Notebook: nanobody candidates against citrate lyase ACP

The target is citrate lyase ACP from Peptoniphilus grossensis, and the binder is a nanobody. Every structure here is modelled, and every effect on binding is a prediction read from those models, not a measurement. Residues are numbered sequentially along each chain.

Target sequence: MTIKDVKKGDIHIQIESENENTTVELTSPSKLQFGEQIENLIKETVKKCTDKNYNIIAIDNGAYDYIIKSRVEYAVFEHEGISDIDWRSLL
Starting binder sequence: QVQLQESGGGLVQAGGSLRLSCAASGQTDRILAMGWFRQAPGKEREFVALILLISGITYYADSVQGRFTISRDNAETTVYLQMNSLKPEDTAVYYCAALRISRNAPNGLIAYWGQGTQVTVSS

Folding the sequences together gives this model.
């Protein structure tokens, strides 16, 4: 997947694996100007969602901060399989 | 560590509306999602609605889609369930739930539950 596969104004967040610390492999047309800010926002959002850490691939095509936060949250939700959870096992 | 307080249940006639509230307190950081489940007498607890707290993305059970709306308060860790066009089949105890991801939990997830609020829909 490359930047061209991501809609303008969006970001693709893929959780590769769990790790000891969260890492972000960022591809972005704004990497030189805003790469550190984008990576930090992804890491801070993971911290708000979970006590786990992930190896993350991020492919940005000009996403605003609110989009980045939303895509990270969704990726965590999907990776943890919450929609597929047997609710009885949580009781 | 997380306390959930439901309110808003009661008796209503079919076709009517109710709004449930659930306030979370305590250690509310790292809650990924909050939602509602219900249990009718003699039945298993079933999913009703869920909202992701950062994005506000919502999910609904098919049986309530289009009639119920889950929402959140941006300033508080509080969620609401607006229940419209109520049917006798909606009669149940409604439980608020909060979901936290934890590497220490057997399934990677911890659920916190409220004590429930009764909703009774009469014919």
């Amino acid at each position: 997947m490359t930047i061209k596969d991501v809609k303008k104004g969006d970001i693709h967040i893929q959780i590769e694996s769990e790790n000891e610390n969260t890492t972000v492999e960022l591809t972005s047309p704004s990497k030189l100007q805003f790469g550190e800010q984008i990576e930090n926002l992804i890491k801070e959002t993971v911290k708000k969602c979970t006590d786990k850490n992930y190896n993350i691939i991020a492919i940005d095509n000009g996403a605003y901060d609110y989009i980045i936060k939303s895509r990270v949250e969704y990726a965590v939700f999907e990776h943890e399989g919450i929609s597929d959870i047997d609710w009885r096992s949580l009781l | 560590q997380v306390q959930l307080q439901e309110s808003g249940g009661g008796l209503v006639q079919a076709g009517g509306s109710l709004r449930l509230s659930c306030a979370a307190s305590g250690q509310t950081d790292r809650i990924l999602a909050m939602g509602w489940f219900r249990q009718a007498p003699g039945k298993e607890r079933e999913f009703v609605a869920l909202i992701l707290l950062i994005s506000g993305i919502t999910y609904y059970a098919d049986s309530v889609q289009g009639r119920f709306t889950i929402s959140r308060d941006n300033a508080e860790t509080t969620v609401y369930l607006q229940m419209n066009s109520l049917k006798p089949e909606d009669t149940a105890v409604y439980y608020c739930a909060a979901l936290r991801i934890s590497r220490n939990a057997p399934n990677g997830l911890i659920a916190y539950w409220g004590q429930g609020t009764q909703v009774t829909v009469s014919s």

1. The first candidate carries p.Arg30Asn in CDR1 and p.Ile101Val in CDR3. Predicted affinity holds level with the start, which remains the running best. Binder Arg30 packs on target Thr50 and Asp51, and its side chain hydrogen-bonds to the backbone of Lys47; Asn30 keeps only Thr50. Val101 gives up Ile82 but still packs on Thr50, Lys52 and Glu80, and its backbone gains hydrogen bonds to Thr50 and Asp51. These gains may offset the losses at position 30.

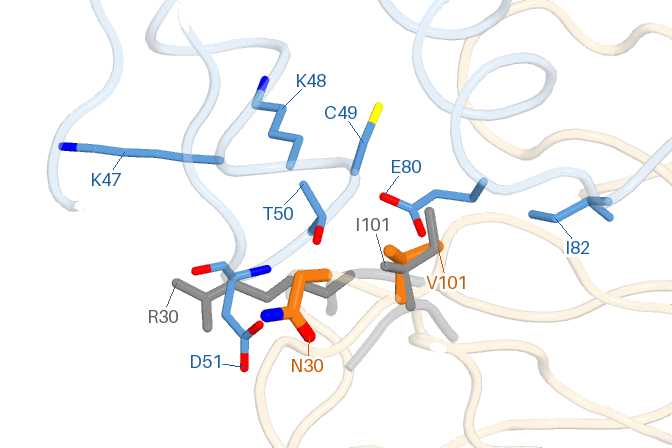
p.Arg30Asn and p.Ile101Val near target Lys47 to Asp51, Glu80 and Ile82, with the old side chains gray, the new ones orange and the target's residues blue. Each close-up shows one of several predicted models, with close polar atoms joined by dashes; the description keeps to bonds found in a majority of the models.

2. Next come p.Arg30Ile in CDR1 and p.Tyr59His in CDR2. Predicted affinity falls, and the running best stays as it was. Ile30 only grazes target Lys48 and Cys49, while His59 makes light contact with Phe77 and Asp84 where Tyr59 had packed firmly on Phe77. Binder Leu32 picks up Glu73. Asn30 also lost the bond to Lys47 without a predicted penalty, so weaker packing at position 59 may matter more, but the pair leaves this open.

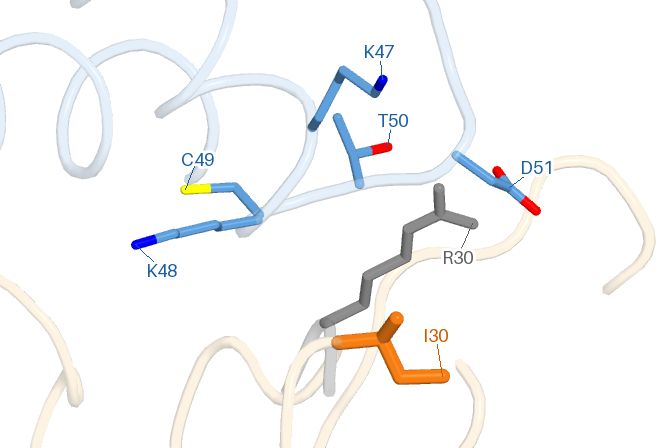
p.Arg30Ile beside target Lys47, Lys48, Cys49, Thr50 and Asp51.

3. This candidate has a single swap in CDR3, p.Asn107Gly. There is no clear change in predicted affinity, and the running best is kept. Asn107 merely brushes target Ser89, and Gly107 has no lasting contact at all. A side chain that does so little is probably cheap to remove.

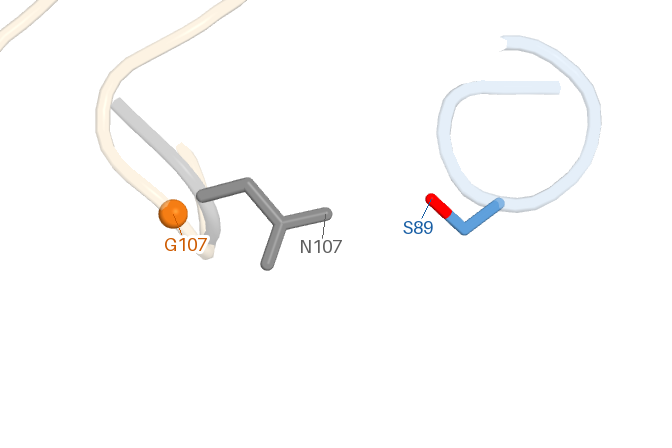
p.Asn107Gly beside target Ser89.

4. Two CDR3 swaps are made together, p.Leu99Tyr and p.Asn107Arg. Predicted affinity falls sharply, so neither is carried forward. In the running best, Leu99 packs on target Trp87 and Asn107 lightly touches Ser89. The model finds no trustworthy placement for the new pair, so its contacts cannot be read. Both replacements are larger, and the site may lack room for one or both.

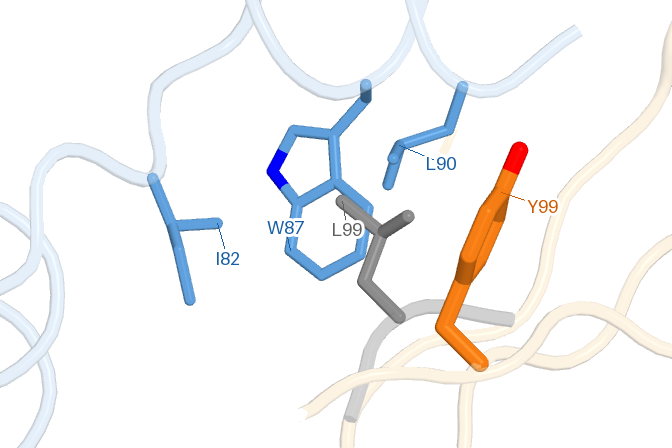
p.Leu99Tyr near target Ile82, Trp87 and Leu90.

5. CDR1 position 30 is tested alone with p.Arg30Lys. The candidate ties with the running best in predicted affinity and does not replace it. Lys30 still hydrogen-bonds through its side chain to the backbone of target Lys47, adds a similar bond at Thr50, and pairs backbone to backbone with Lys48. It keeps its packing on Thr50 but loses Asp51. Lysine preserves the positive charge, which probably helps it stand in for arginine.

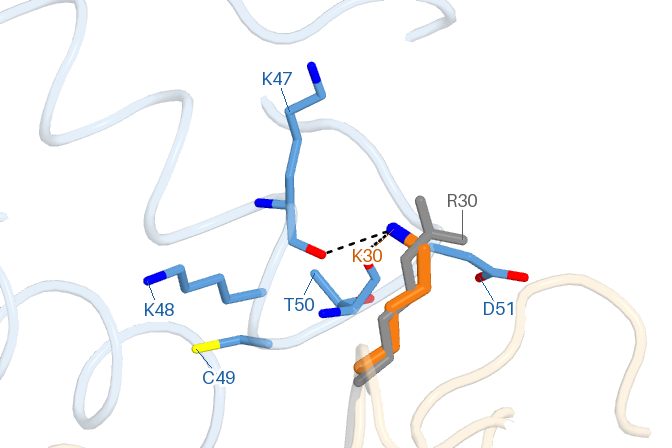
p.Arg30Lys near target Lys47, Lys48, Cys49, Thr50 and Asp51.

6. Also in CDR1, the swap is p.Leu32Lys, on its own. The result is a large drop in predicted affinity, and the running best stands. Leu32 packs on target Cys49 and Phe77, and with Lys32 the complex no longer models reliably. A charged side chain is likely a poor replacement for an apolar one against that surface, and here no second swap shares the blame.

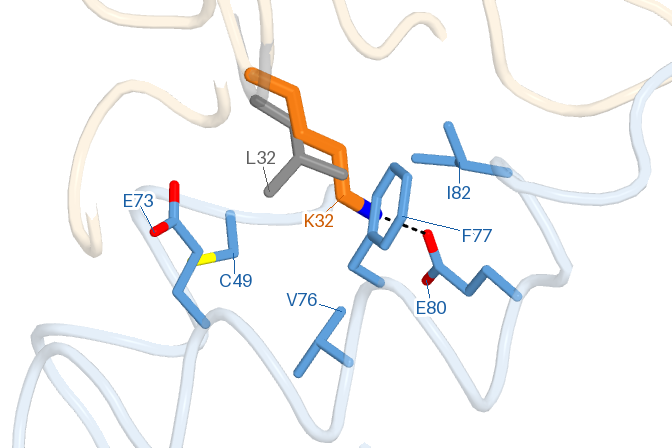
p.Leu32Lys among target Cys49, Glu73, Val76, Phe77, Glu80 and Ile82.

7. The pair is p.Ile54Arg in CDR2 and p.Gly108Ser in CDR3. Predicted affinity is far lower, and the running best is unchanged. Ile54 packs on target Lys69 and Glu73, and its backbone hydrogen-bonds to Glu73; Gly108 only skims Lys52. No dependable pose emerges for the pair. Putting a positive charge beside Lys69 in place of an apolar side chain is a plausible cost, though Ser108 cannot be excluded.

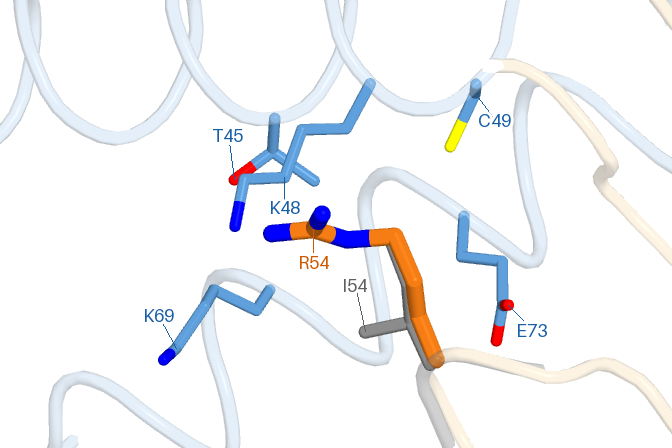
p.Ile54Arg laid onto the earlier design's pose, with target Thr45, Lys48, Cys49, Lys69 and Glu73.

8. Here p.Ser55His in CDR2 joins p.Ala111Tyr in CDR3. Again predicted affinity drops a long way, and the running best remains. Ser55 packs on target Ser70 and hydrogen-bonds to Glu73 through both its backbone and its side chain, while Ala111 packs on Leu90. The pair yields no pose worth interpreting. Each swap replaces a small residue with a bulky one, so crowding is a reasonable suspicion at either position.

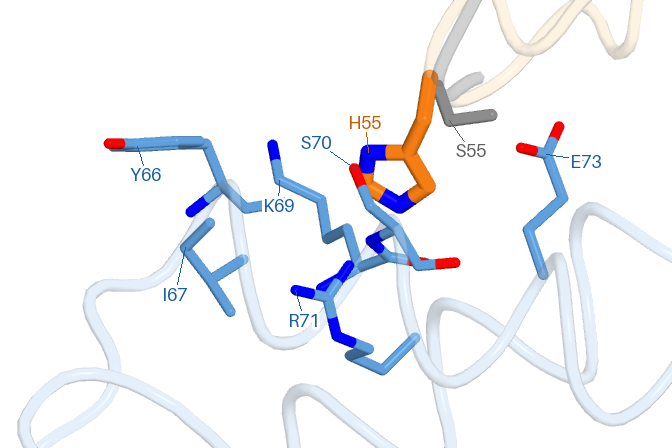
p.Ser55His laid onto the earlier design's pose, with target Tyr66, Ile67, Lys69, Ser70, Arg71 and Glu73.

9. Now p.Arg30Tyr in CDR1 is paired with p.Leu109Ile in CDR3. Predicted affinity is essentially the same, and the running best is retained. Tyr30 packs on target Lys47, Thr50 and Asp51 and pairs backbone to backbone with Lys48. Ile109 keeps all of Leu109's packing, on Ile82, Ile85 and Leu90. Elsewhere, binder Leu50 loses Phe77. Leucine and isoleucine match in size and apolar character, which probably explains the easy exchange at position 109.

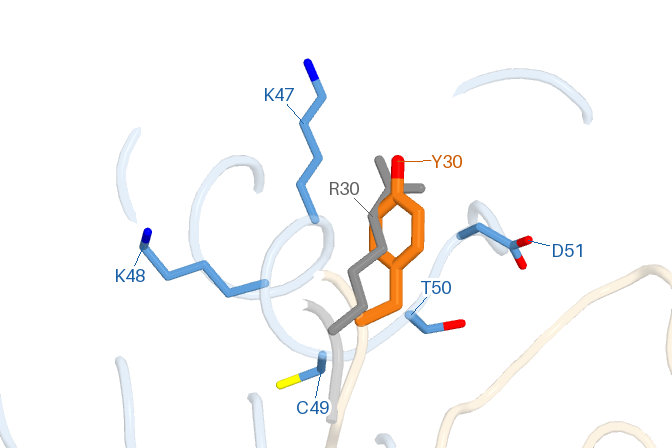
p.Arg30Tyr near target Lys47, Lys48, Cys49, Thr50 and Asp51.

10. CDR2 receives one swap, p.Leu52Phe. Predicted affinity plunges, and the swap is dropped. Leu52 packs on target Glu73 and Phe77, but the model cannot place the Phe52 version with any confidence. Since phenylalanine is also apolar, its greater size is the likelier problem.

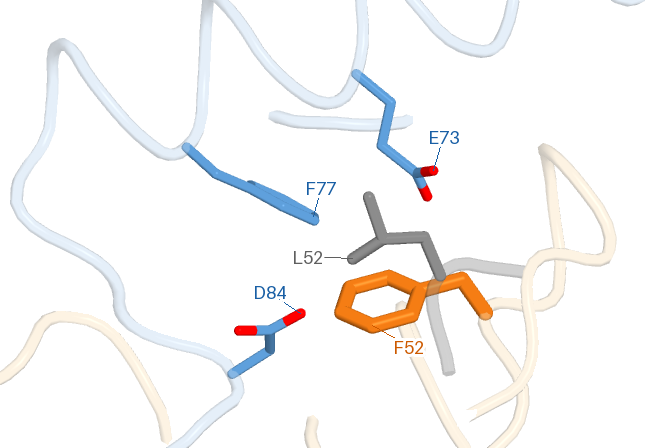
p.Leu52Phe beside target Glu73, Phe77 and Asp84.

11. This candidate combines p.Leu50Phe in CDR2 with p.Leu109Ile in CDR3. It matches the running best in predicted affinity, without displacing it. Phe50 moves its packing from target Phe77 to Trp87. Ile109 holds Ile82 and Ile85 but loses Leu90, and binder Arg30 lets go of Thr50. Phe50 remains apolar and finds another aromatic partner, which may be why the shift costs little.

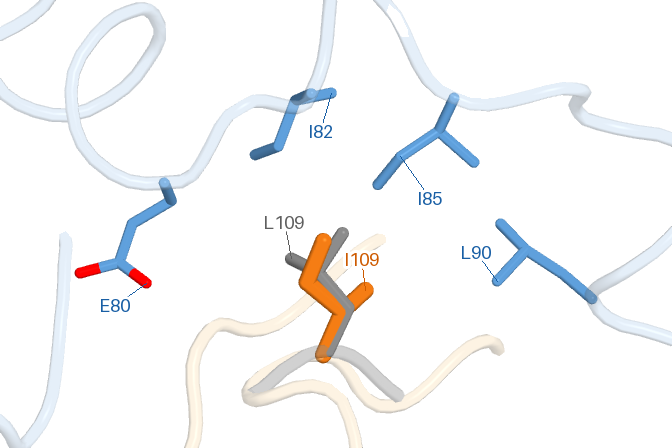
p.Leu109Ile near target Glu80, Ile82, Ile85 and Leu90.

12. Two leucines change together, p.Leu52Thr in CDR2 and p.Leu99Met in CDR3. Predicted affinity collapses, leaving the running best in place. Leu52 packs on target Glu73 and Phe77, and Leu99 on Trp87; the new pair has no reliable pose. Threonine is smaller and more polar than leucine, a likely handicap against Phe77, but the share owed to Met99 is unknown.

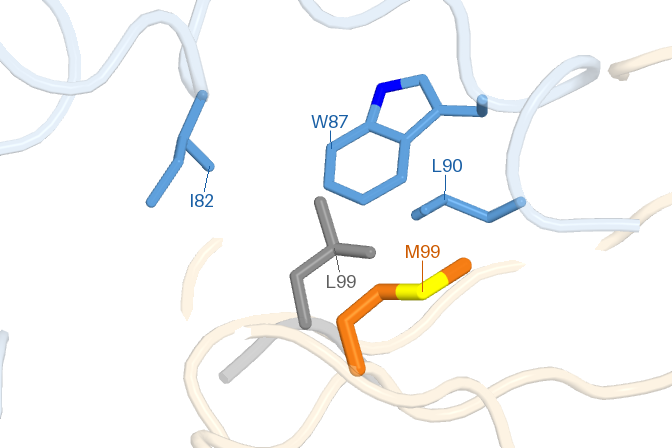
p.Leu99Met near target Ile82, Trp87 and Leu90.

13. The swaps are p.Asp29Ser in CDR1 and p.Arg103Asn in CDR3. Predicted affinity rises, and this candidate becomes the running best. Asp29 had no steady contact, and Ser29 just reaches target Lys48. Asn103 keeps packing on Lys52 but loses Arg103's packing and hydrogen bonds at Asp51. Meanwhile binder Arg30 and Arg100 form salt bridges with Asp51, though Arg30 no longer packs on Thr50 or Asp51, and Leu109 loses Ile85. The new charge pairs may outweigh the losses, but the two swaps are not separated.

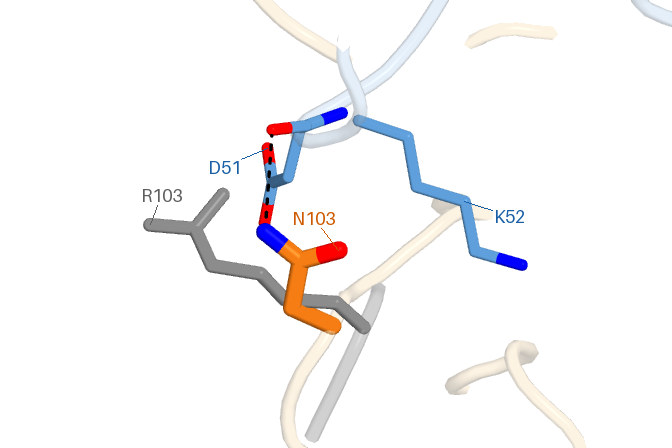
p.Arg103Asn beside target Asp51 and Lys52.

14. Built on that design, the next candidate has p.Leu32Pro in CDR1. Predicted affinity rises again, and Pro32 is carried forward in the new running best. Like Leu32, it packs on target Cys49 and Phe77. Around it, binder Ala33 gains Phe77, Ile54 gains Lys48, and Leu50 trades Phe77 for Ile82, while Tyr59 loses Phe77 and Ile101 loses Lys52. This exchange does not clearly explain the gain; proline's rigidity may steady the loop.

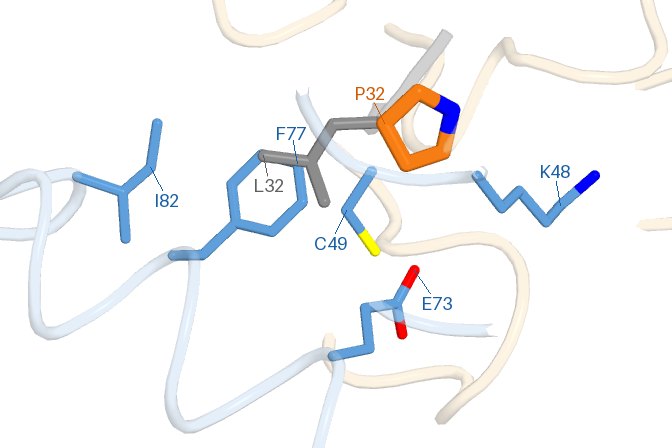
p.Leu32Pro near target Lys48, Cys49, Glu73, Phe77 and Ile82.

15. Position 32 changes once more, with p.Pro32Ser in CDR1 and p.Ile57Met in CDR2. Predicted affinity falls steeply, and the running best keeps Pro32 and Ile57. Ser32 still packs on target Phe77, but swaps its packing on Cys49 for a side-chain hydrogen bond to that residue's backbone. Met57 stays on Tyr74, as Ile57 did. Binder Leu109 gains Ile82, while Leu50 loses it; Arg30 loses its bond to Lys47, and Ile101 its backbone pairing with Cys49. Polar serine probably suits this apolar spot less well, though Met57 may contribute.

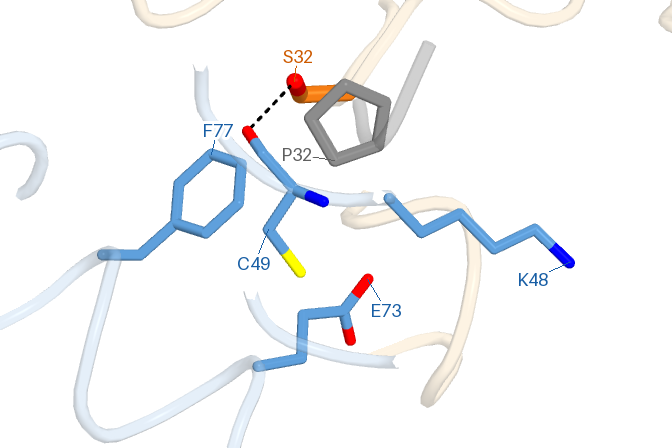
p.Pro32Ser beside target Lys48, Cys49, Glu73 and Phe77.

16. Two CDR2 isoleucines are replaced, p.Ile54Asn and p.Ile57Asn. Predicted affinity is much reduced, and the running best holds. Ile54 packs on target Lys48, Lys69 and Glu73, with a backbone hydrogen bond to Glu73, and Ile57 packs on Tyr74. The double swap leaves no pose to trust. Polar asparagine likely gives up apolar packing at both positions, and the pair cannot say which loss is worse.

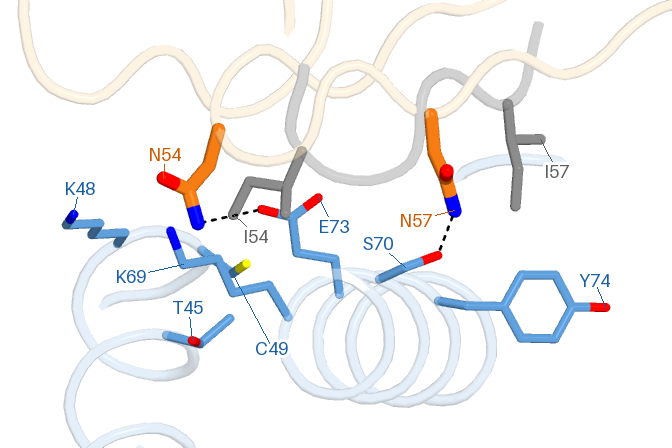
p.Ile54Asn and p.Ile57Asn near target Thr45, Lys48, Cys49, Lys69, Ser70, Glu73 and Tyr74.

17. In CDR3, p.Asn103Arg is combined with p.Asn107Gly. Predicted affinity rises, and the candidate becomes the running best. Arg103 keeps the backbone hydrogen bond to target Asp51 and packing on Lys52, then adds a salt bridge, packing and a side-chain hydrogen bond at Asp51. Gly107 only brushes Ser89, where Asn107 had packed on Ser89 and Leu90. Binder Ile31, Phe37 and Ile54 gain Lys48, Leu90 and Ser70 respectively, while Leu109 loses Leu90. Opposite charges at Arg103 and Asp51 probably help, but Gly107 may share the credit.

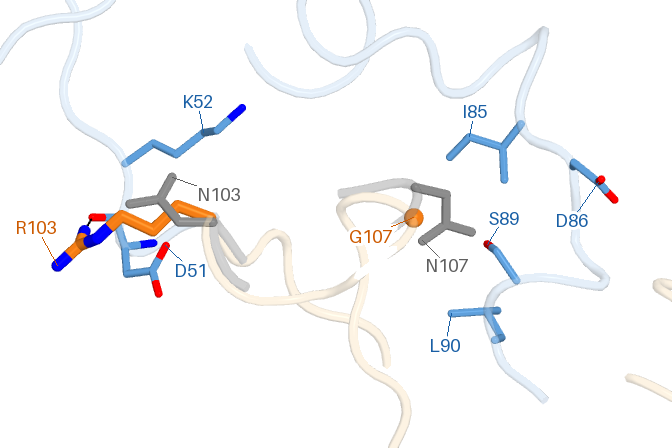
p.Asn103Arg and p.Asn107Gly near target Asp51, Lys52, Ile85, Asp86, Ser89 and Leu90.

18. The swaps are p.Arg30Trp in CDR1 and p.Arg100Glu in CDR3. Predicted affinity falls heavily, and the running best is not replaced. Arg30 now only skims target Lys47 and Lys48, whereas Arg100 packs on Cys49 and Thr50 and its side chain hydrogen-bonds to the backbones of Lys47, Lys48 and Thr50. The new pair has no credible pose. Glutamate is shorter and reverses the charge, so it probably cannot take over Arg100's role; Trp30's part is unresolved.

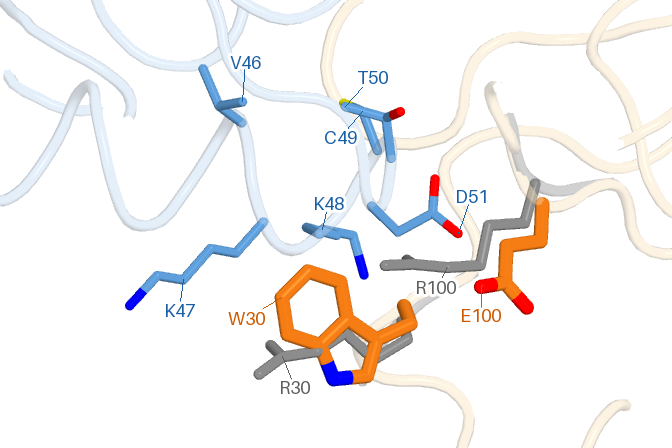
p.Arg30Trp and p.Arg100Glu laid onto the earlier design's pose, with target Val46, Lys47, Lys48, Cys49, Thr50 and Asp51.

The best design overall is the candidate from trial 17. It differs from the start by p.Asp29Ser, p.Leu32Pro and p.Asn107Gly, with Arg103 back in place, and its predicted affinity is far higher than the start's.

Final binder sequence: QVQLQESGGGLVQAGGSLRLSCAASGQTSRIPAMGWFRQAPGKEREFVALILLISGITYYADSVQGRFTISRDNAETTVYLQMNSLKPEDTAVYYCAALRISRNAPGGLIAYWGQGTQVTVSS

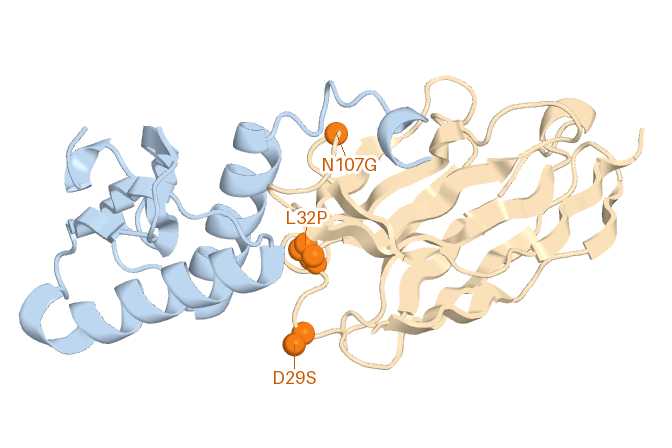
The whole final complex, with the target pale blue, the binder pale orange and the side chains that differ from the start as orange spheres.

What this target wants, as far as the predictions go, is an apolar core with polar anchors around it. At binder position 32, facing target Cys49 and Phe77, they favor a compact apolar residue: proline over leucine, with lysine clearly poor and serine doubtful because it was tried alongside Met57. Leucine is favored at 52, where phenylalanine alone fails. Keeping Leu99 against Trp87, and Ile54 and Ile57 against the Lys48, Lys69 and Tyr74 region, also looks prudent, though the evidence there comes from paired swaps.

For the anchors, the predictions favor small Ser55 at Glu73, and arginine at 100 and 103 along the Lys47 to Lys52 stretch. Asn103 once appeared in an improved pair, so Arg103 is a preference, not a requirement. Position 30 is forgiving: lysine alone holds level, as do asparagine and tyrosine in pairs. Phe50 and Ile109 also look tolerable, and Gly107 costs nothing clear on its own.

The main things to avoid are charge or added polarity in the apolar core, and extra bulk at position 52. Bulk at 55, 99 or 111 is also suspect, but no single swap proves it.